# Swapping side chains on a minibinder for a MarR family regulator

The target is a MarR family DNA-binding transcriptional regulator from Eubacteriales.

Target sequence: MADIQDDRKLEETITRELFTSFSNVRKLMGKVHSNRVLHPAEFMMLGAIHHGGGKCGEDKGEDCAPGVSISELCKRAHSTKSATSKMLKGLEEKDYIKRITDTRDRRVVYITLTETGNEIIQDSTKRIHEFMEKTIQKMGEEEARNLIHTLNRLYDAMQEVTKESDESSTL

Starting binder: SSSRLSKKERLMVVMLYFFILFLGELFERLERARERDDEDEVEEIREEARIFFSLFDSFFKELAS

Modelled complex:
Amino acid sequence: MADIQDDRKLEETITRELFTSFSNVRKLMGKVHSNRVLHPAEFMMLGAIHHGGGKCGEDKGEDCAPGVSISELCKRAHSTKSATSKMLKGLEEKDYIKRITDTRDRRVVYITLTETGNEIIQDSTKRIHEFMEKTIQKMGEEEARNLIHTLNRLYDAMQEVTKESDESSTL
Amino acid sequence: SSSRLSKKERLMVVMLYFFILFLGELFERLERARERDDEDEVEEIREEARIFFSLFDSFFKELAS
Repeated sequence: MADIQDDRKLEETITRELFTSFSNVRKLMGKVHSNRVLHPAEFMMLGAIHHGGGKCGEDKGEDCAPGVSISELCKRAHSTKSATSKMLKGLEEKDYIKRITDTRDRRVVYITLTETGNEIIQDSTKRIHEFMEKTIQKMGEEEARNLIHTLNRLYDAMQEVTKESDESSTL
Repeated sequence: SSSRLSKKERLMVVMLYFFILFLGELFERLERARERDDEDEVEEIREEARIFFSLFDSFFKELAS
């Protein structure tokens, strides 16, 4: 077999092995939360609601909103009111969020987490962080640093390819 | 010592975890929807992705600042 065909076959094997390795990691991450009830986009929405309502957290003095308005969530999500409202309705049906009417203006509706919504966010965050921390400990510091180094090398290689493309388009 | 990572840093790690999970699921879902020629499903996946990445970007910038 020609050396050129051997090189191509090796590159295809490496690509397949990379895909397989990534897929195995992803599937294992999903299994860690096999009874998980939050999809990734739902986690992000609950996180935005939790963090975005912080004006009232400490004090005060000024006008404290009791939650995040639907308008603000749509703006942050850069998404249609229809798509955002559909996700919020699903979270409300799960009892993760609730609507609060502004006592001074009943036309204003805020979204905040329920006690159950807060619990699911805290539990998910704790479990995932503990899993990642233990995973790094199992790898050991040396192997974890090797992974970081390899990712940085990937960045450098991609940057070099980008620069070559720019230079190849010279006049 | 303050237990290694701040609350913000721990949340950022969790956000990265969901980013990887979502990205992998997104590729598989899009591939299957295109194989089935299901345009409605493709559009629904696009809307969900827009929500996820927009919120991720906004929230990550707030935490990193």

Every structure and binding outcome here is a computed prediction, and nothing has been measured.

## Trial 1: E47→D

Should we expect the binder swap E47→D to boost binding?

Result: No, the prediction is about the same. In the binder's second helix, the shorter aspartate still touches target A83 but loses the hydrogen bond to S79, which appears dispensable. The starting design remains the incumbent, the best so far.

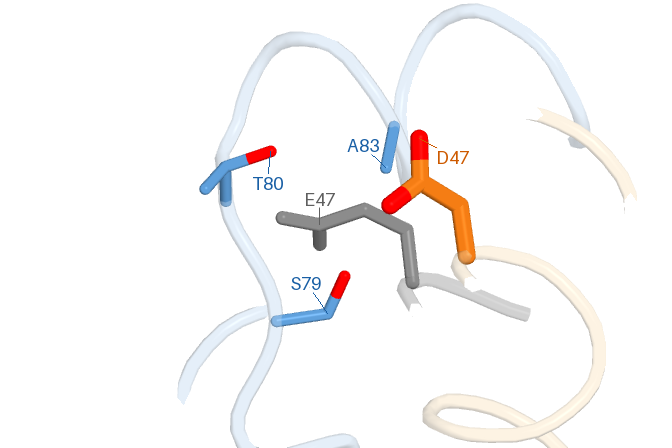
E47→D beside target S79, T80 and A83, with the old side chain gray, the new one orange and target residues blue. The close-ups each come from a single predicted structure, whose polar contacts are dashed; a bond that most other predictions lack is treated as absent in the text.

## Trial 2: F56→Y

Which way does affinity move with F56→Y?

Result: Predicted affinity stays roughly put. Either ring rests against target M44 from the second helix, and the added hydroxyl finds no partner there. F56 stays.

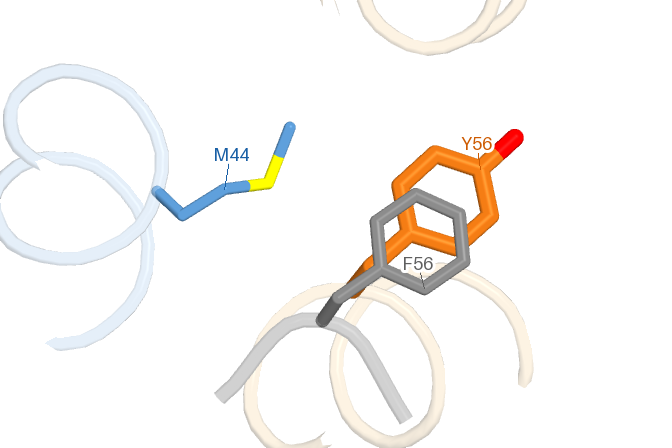
F56→Y beside target M44.

## Trial 3: L5→E, F22→W, E25→R

Good or bad for binding: these three swaps?

Result: Bad, the prediction says. In the first helix, W22 keeps the contact with target P40, while R25 trades a glancing touch on R26 and P40 for a hydrogen bond to H39. Loop position 5 loses its faint contact with target H129. These contacts don't explain the decline, and the swaps are dropped.

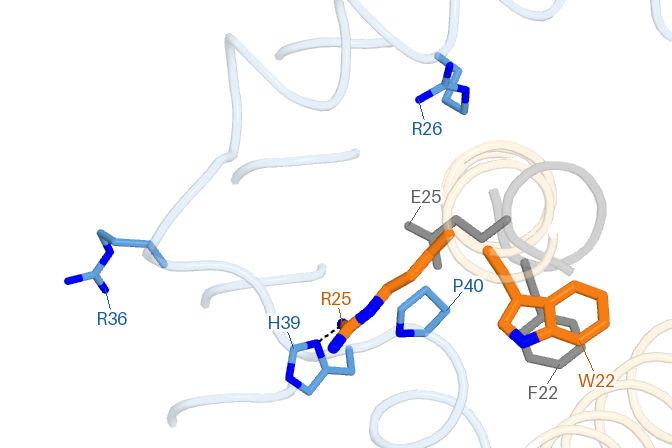
E25→R and F22→W near target R26, H39 and P40.

## Trial 4: E28→D, E44→D, L63→I

What should we expect from this trio?

Result: Roughly unchanged binding. Though shorter, D28 and D44 keep their salt bridges to target R26 and K86 respectively, suggesting that charge matters more than reach. Position 63 has no lasting target contact either way. The incumbent stands.

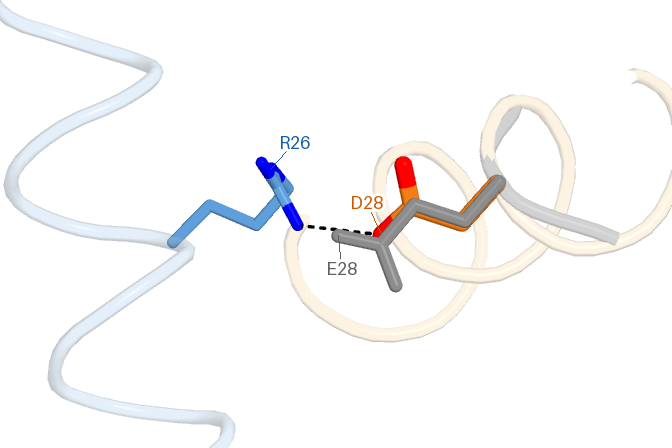
E28→D beside target R26, with the old binder laid onto the new pose.

## Trial 5: L21→I, L55→E

How does this pair compare with the incumbent?

Result: It probably underperforms. Binder L55 nestles among target M44, M45, A48, R76 and A77. Glutamate forms a salt bridge with R76 but otherwise keeps only A48, plausibly a poor trade in a greasy pocket. I21 also shifts from target R26 toward M29 and G30, so the cause isn't isolated. Neither is kept.

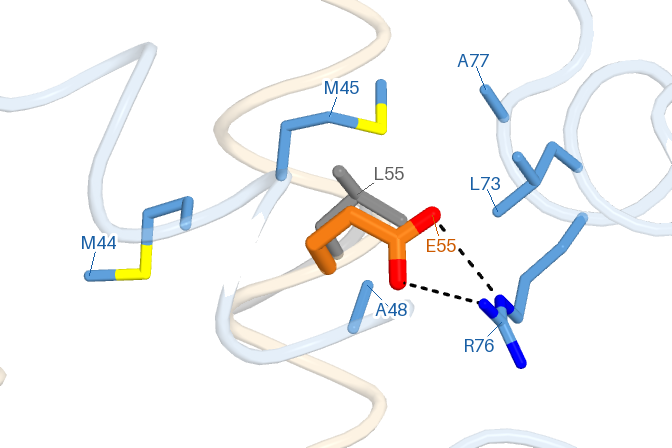
L55→E among target M44, M45, A48, R76 and A77.

## Trial 6: E25→M

Should we expect E25→M to boost binding?

Result: Yes, a boost is predicted. The first-helix glutamate only grazes target R26 and P40, whereas methionine settles against S34, H39 and P40. A flexible, nonpolar chain probably suits this surface because it can be buried without stripping water from a charge. This becomes the incumbent.

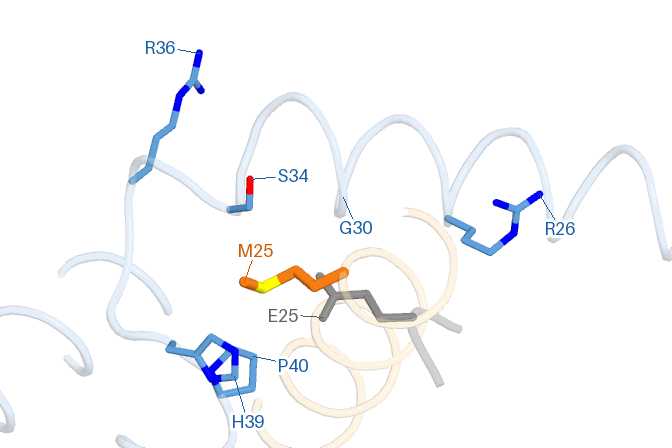
E25→M near target R26, S34, H39 and P40.

## Trial 7: V13→T, L55→S

Which way does affinity move with these swaps?

Result: Downward, in the prediction. T13 still meets target M132 and adds H129, but the small, polar S55 retains only M44 from leucine's pocket. Both replacements tried at 55 sacrifice hydrophobic packing, making that the likelier cause, though neither comes alone. The pair is discarded.

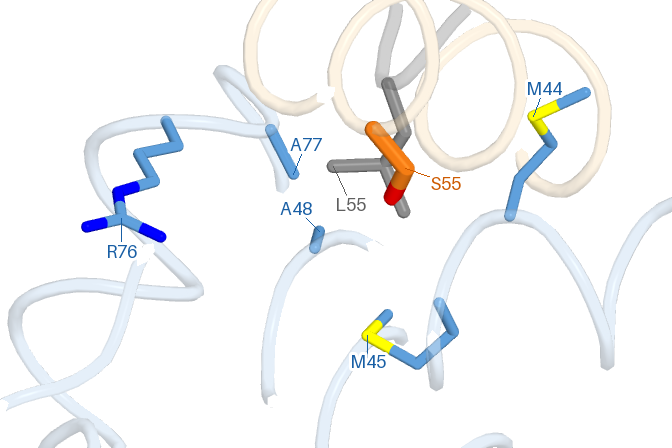
L55→S among target M44, M45, A48, R76 and A77.

## Trial 8: R4→S, V13→F, F56→H

Good or bad for binding: this combination?

Result: Predicted to be bad. F13 reaches past target M132 to I136 and I148, H56 stays against M44, and loop position 4 remains unengaged. The contacts offer no clear explanation, though histidine's polarity may suit methionine less well. The incumbent holds.

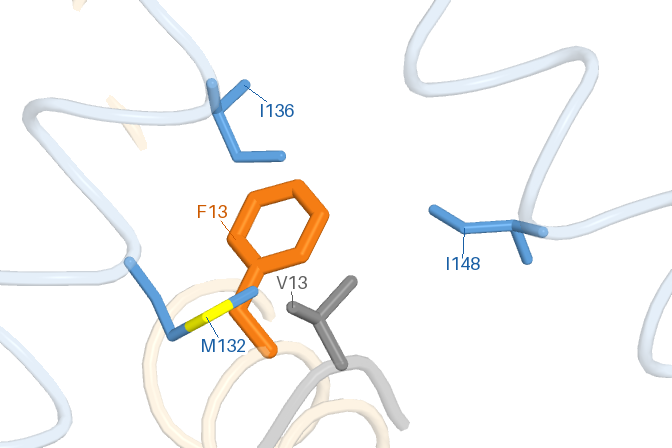
V13→F beside target M132, I136 and I148.

## Trial 9: L21→R, F22→Y, F27→Q

What should we expect from these first-helix swaps?

Result: Stronger binding, probably. R21 gives up target H33 but still lies along M29 and P40, and it hydrogen-bonds to the backbone of L38. Y22 adds target H39 to its P40 contact, and Q27 hydrogen-bonds to R26, which phenylalanine merely leaned on. Binder F18 also gains target V37 and M44. No single swap can take the credit, and all three join the incumbent.

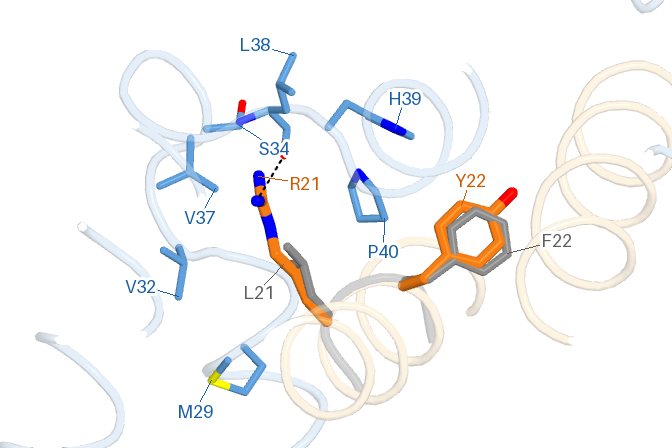
L21→R and F22→Y near target M29, L38, H39 and P40.

## Trial 10: R10→Q, V13→L, R21→D

How does this set compare with the incumbent?

Result: It is predicted to fall short. Q10 still touches target H129 but loses the backbone hydrogen bond, and L13 trades H129 for I136 while keeping M132. D21 keeps only target P40, losing M29 and the bond to L38. A short, charged side chain may cover this patch poorly, but the other swaps could contribute. None is adopted.

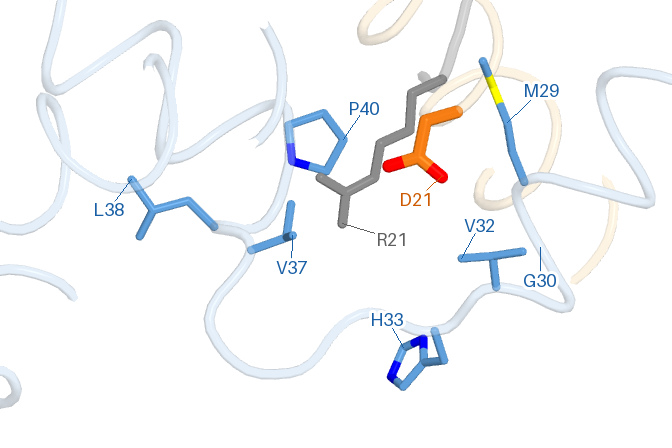
R21→D near target M29, L38 and P40.

## Trial 11: I20→L, L23→I, S58→K

Should we expect these swaps to boost binding?

Result: No, expect little change. Exchanging isomers at 20 and 23 preserves their respective contacts with target M29 and R26. In the second helix, K58 lies against target R76 without serine's hydrogen bond, and the like charges bring no evident penalty. The incumbent stays.

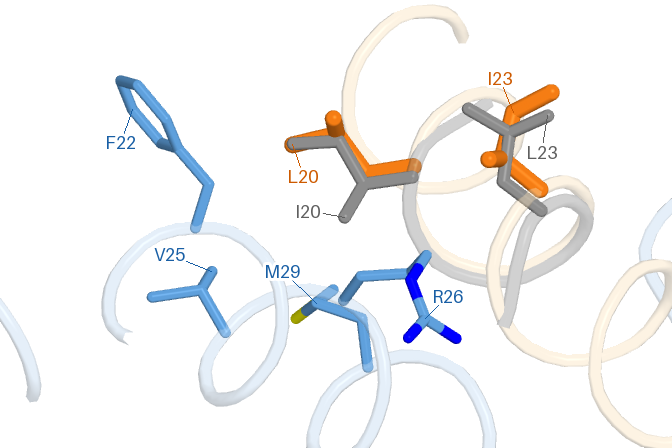
I20→L and L23→I near target R26 and M29.

## Trial 12: Y17→L, G24→W, F52→M

Which way does affinity move with this trio?

Result: Sharply downward in the prediction, with no reliable bound structure to inspect. In the incumbent, Y17 sits against target M29, I128 and F131, F52 covers P40, A41 and M44, and G24 skims R26 and G30. Removing both rings could hollow out the interface, or tryptophan could crowd glycine's spot. All three are rejected.

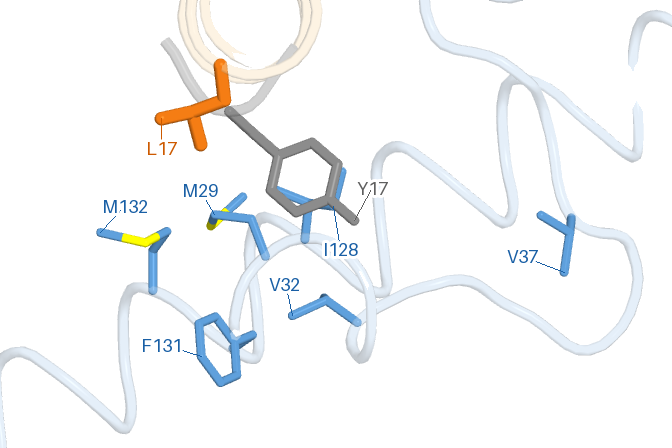
Y17→L with target M29, I128 and F131.

## Trial 13: R21→Q, I51→F, F59→A

Good or bad for binding: these changes?

Result: Bad, by prediction. F51 keeps isoleucine's neighbors and adds target M45 and T84. However, A59 abandons target M44, G47, A48 and H51, while Q21 holds only P40. Those losses may outweigh the added packing, or the ring at 51 may fit poorly. The incumbent remains.

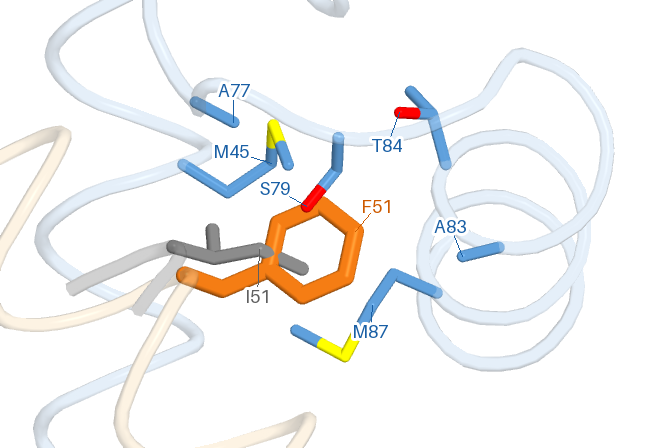
I51→F among target M45, A77, S79, A83, T84 and M87.

## Trial 14: Q27→G

What should we expect from Q27→G?

Result: About the same predicted binding. Glycine loses the hydrogen bond to target R26 and hardly reaches it, so that bond seems to contribute little. Q27 is retained.

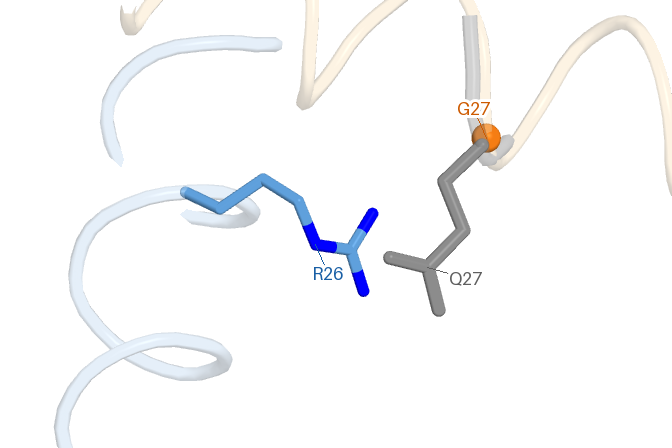
Q27→G beside target R26.

## Trial 15: E44→D, E48→K, F56→M

How do these second-helix swaps compare with the incumbent?

Result: They probably underperform it. D44 keeps the salt bridge to target K86, as in trial 4, which points toward the other swaps. K48 reverses a charge and loosens the contact with target A41, while M56 only brushes M44. Binder F18 loses that methionine too. The set is dropped.

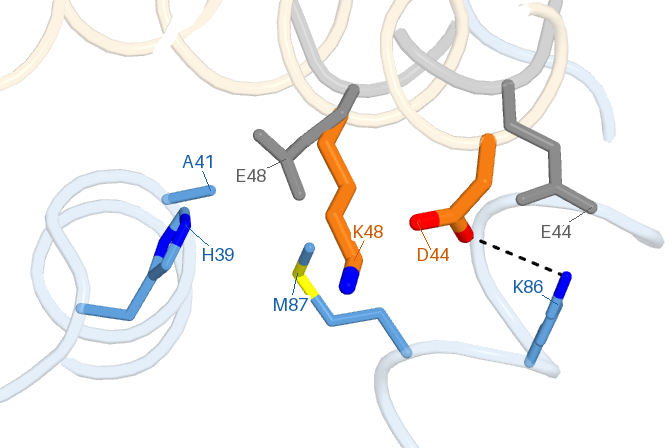
E48→K and E44→D near target A41, K86 and M87.

## Trial 16: R21→I

Should we expect R21→I to boost binding?

Result: No, the prediction is essentially level. Isoleucine loses target P40 and the L38 hydrogen bond, but keeps M29 and adds G30 and H33. Arginine's bond is therefore replaceable, and coverage of M29, which D21 and Q21 both lack, may matter more. R21 stays.

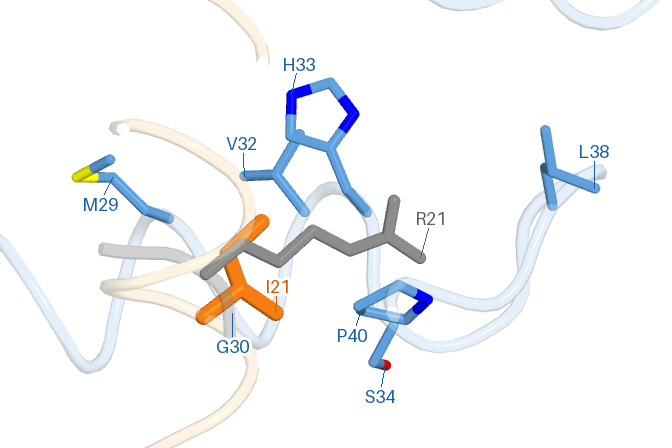
R21→I near target M29, G30, H33, L38 and P40.

## Trial 17: L11→A, S58→E

Which way does affinity move with this pair?

Result: Upward, as modelled. E58 turns serine's hydrogen bond with target R76 into a salt bridge and packs against it, while position 11 has no stable target contact before or after. The charge pair, which lysine could not offer, is the likely but unisolated explanation. The gain comes despite binder F59 losing target M44, G47 and A48. Both swaps are kept.

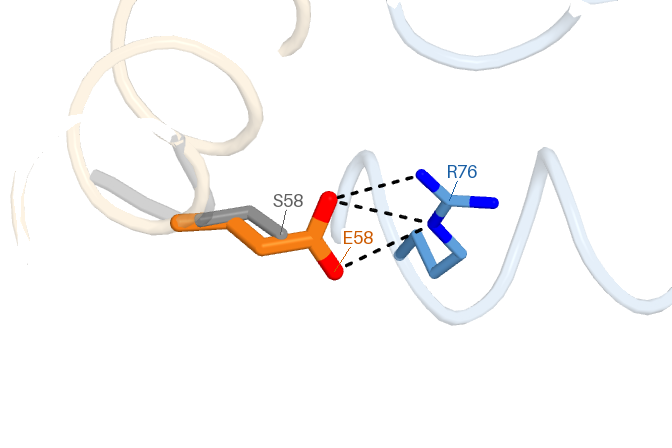
S58→E beside target R76.

## What this target wants

The best design is the incumbent after trial 17, carrying L11→A, L21→R, F22→Y, E25→M, F27→Q and S58→E. Its predicted binding is far better than the start's, and its interface is modelled with confidence.

Final binder: SSSRLSKKERAMVVMLYFFIRYLGMLQERLERARERDDEDEVEEIREEARIFFSLFDEFFKELAS

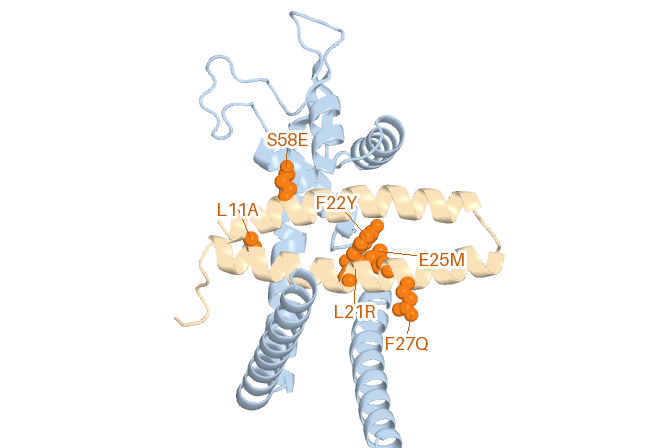
The final complex, with the target pale blue, the binder pale orange and side chains that differ from the start as orange spheres.

The predictions favor a hydrophobic core spanning both binder helices. On the first, V14, Y17 and F18 cover the target around M29, F43 and I128. On the second, I51, F52 and L55 cover P40, M44, A77 and their neighbors, with phenylalanine or tyrosine at 56. Several of these are never varied alone, so their importance is inferred from contacts.

Around that core, the predictions favor methionine at binder position 25, the only gain traced to a single swap, and arginine or isoleucine at 21 to reach target M29. Glutamate at 58 suits target R76, and either acid at 44 pairs with K86. The side-chain hydrogen bonds from 27 and 47 look optional.

The changes to avoid, all judged in combination, are polar residues at 55, aspartate or glutamine at 21, replacing V13, alanine at 59, and lysine at 48 with methionine at 56. Predicted binding suffers most when the rings at 17 and 52 are removed and tryptophan is placed at 24.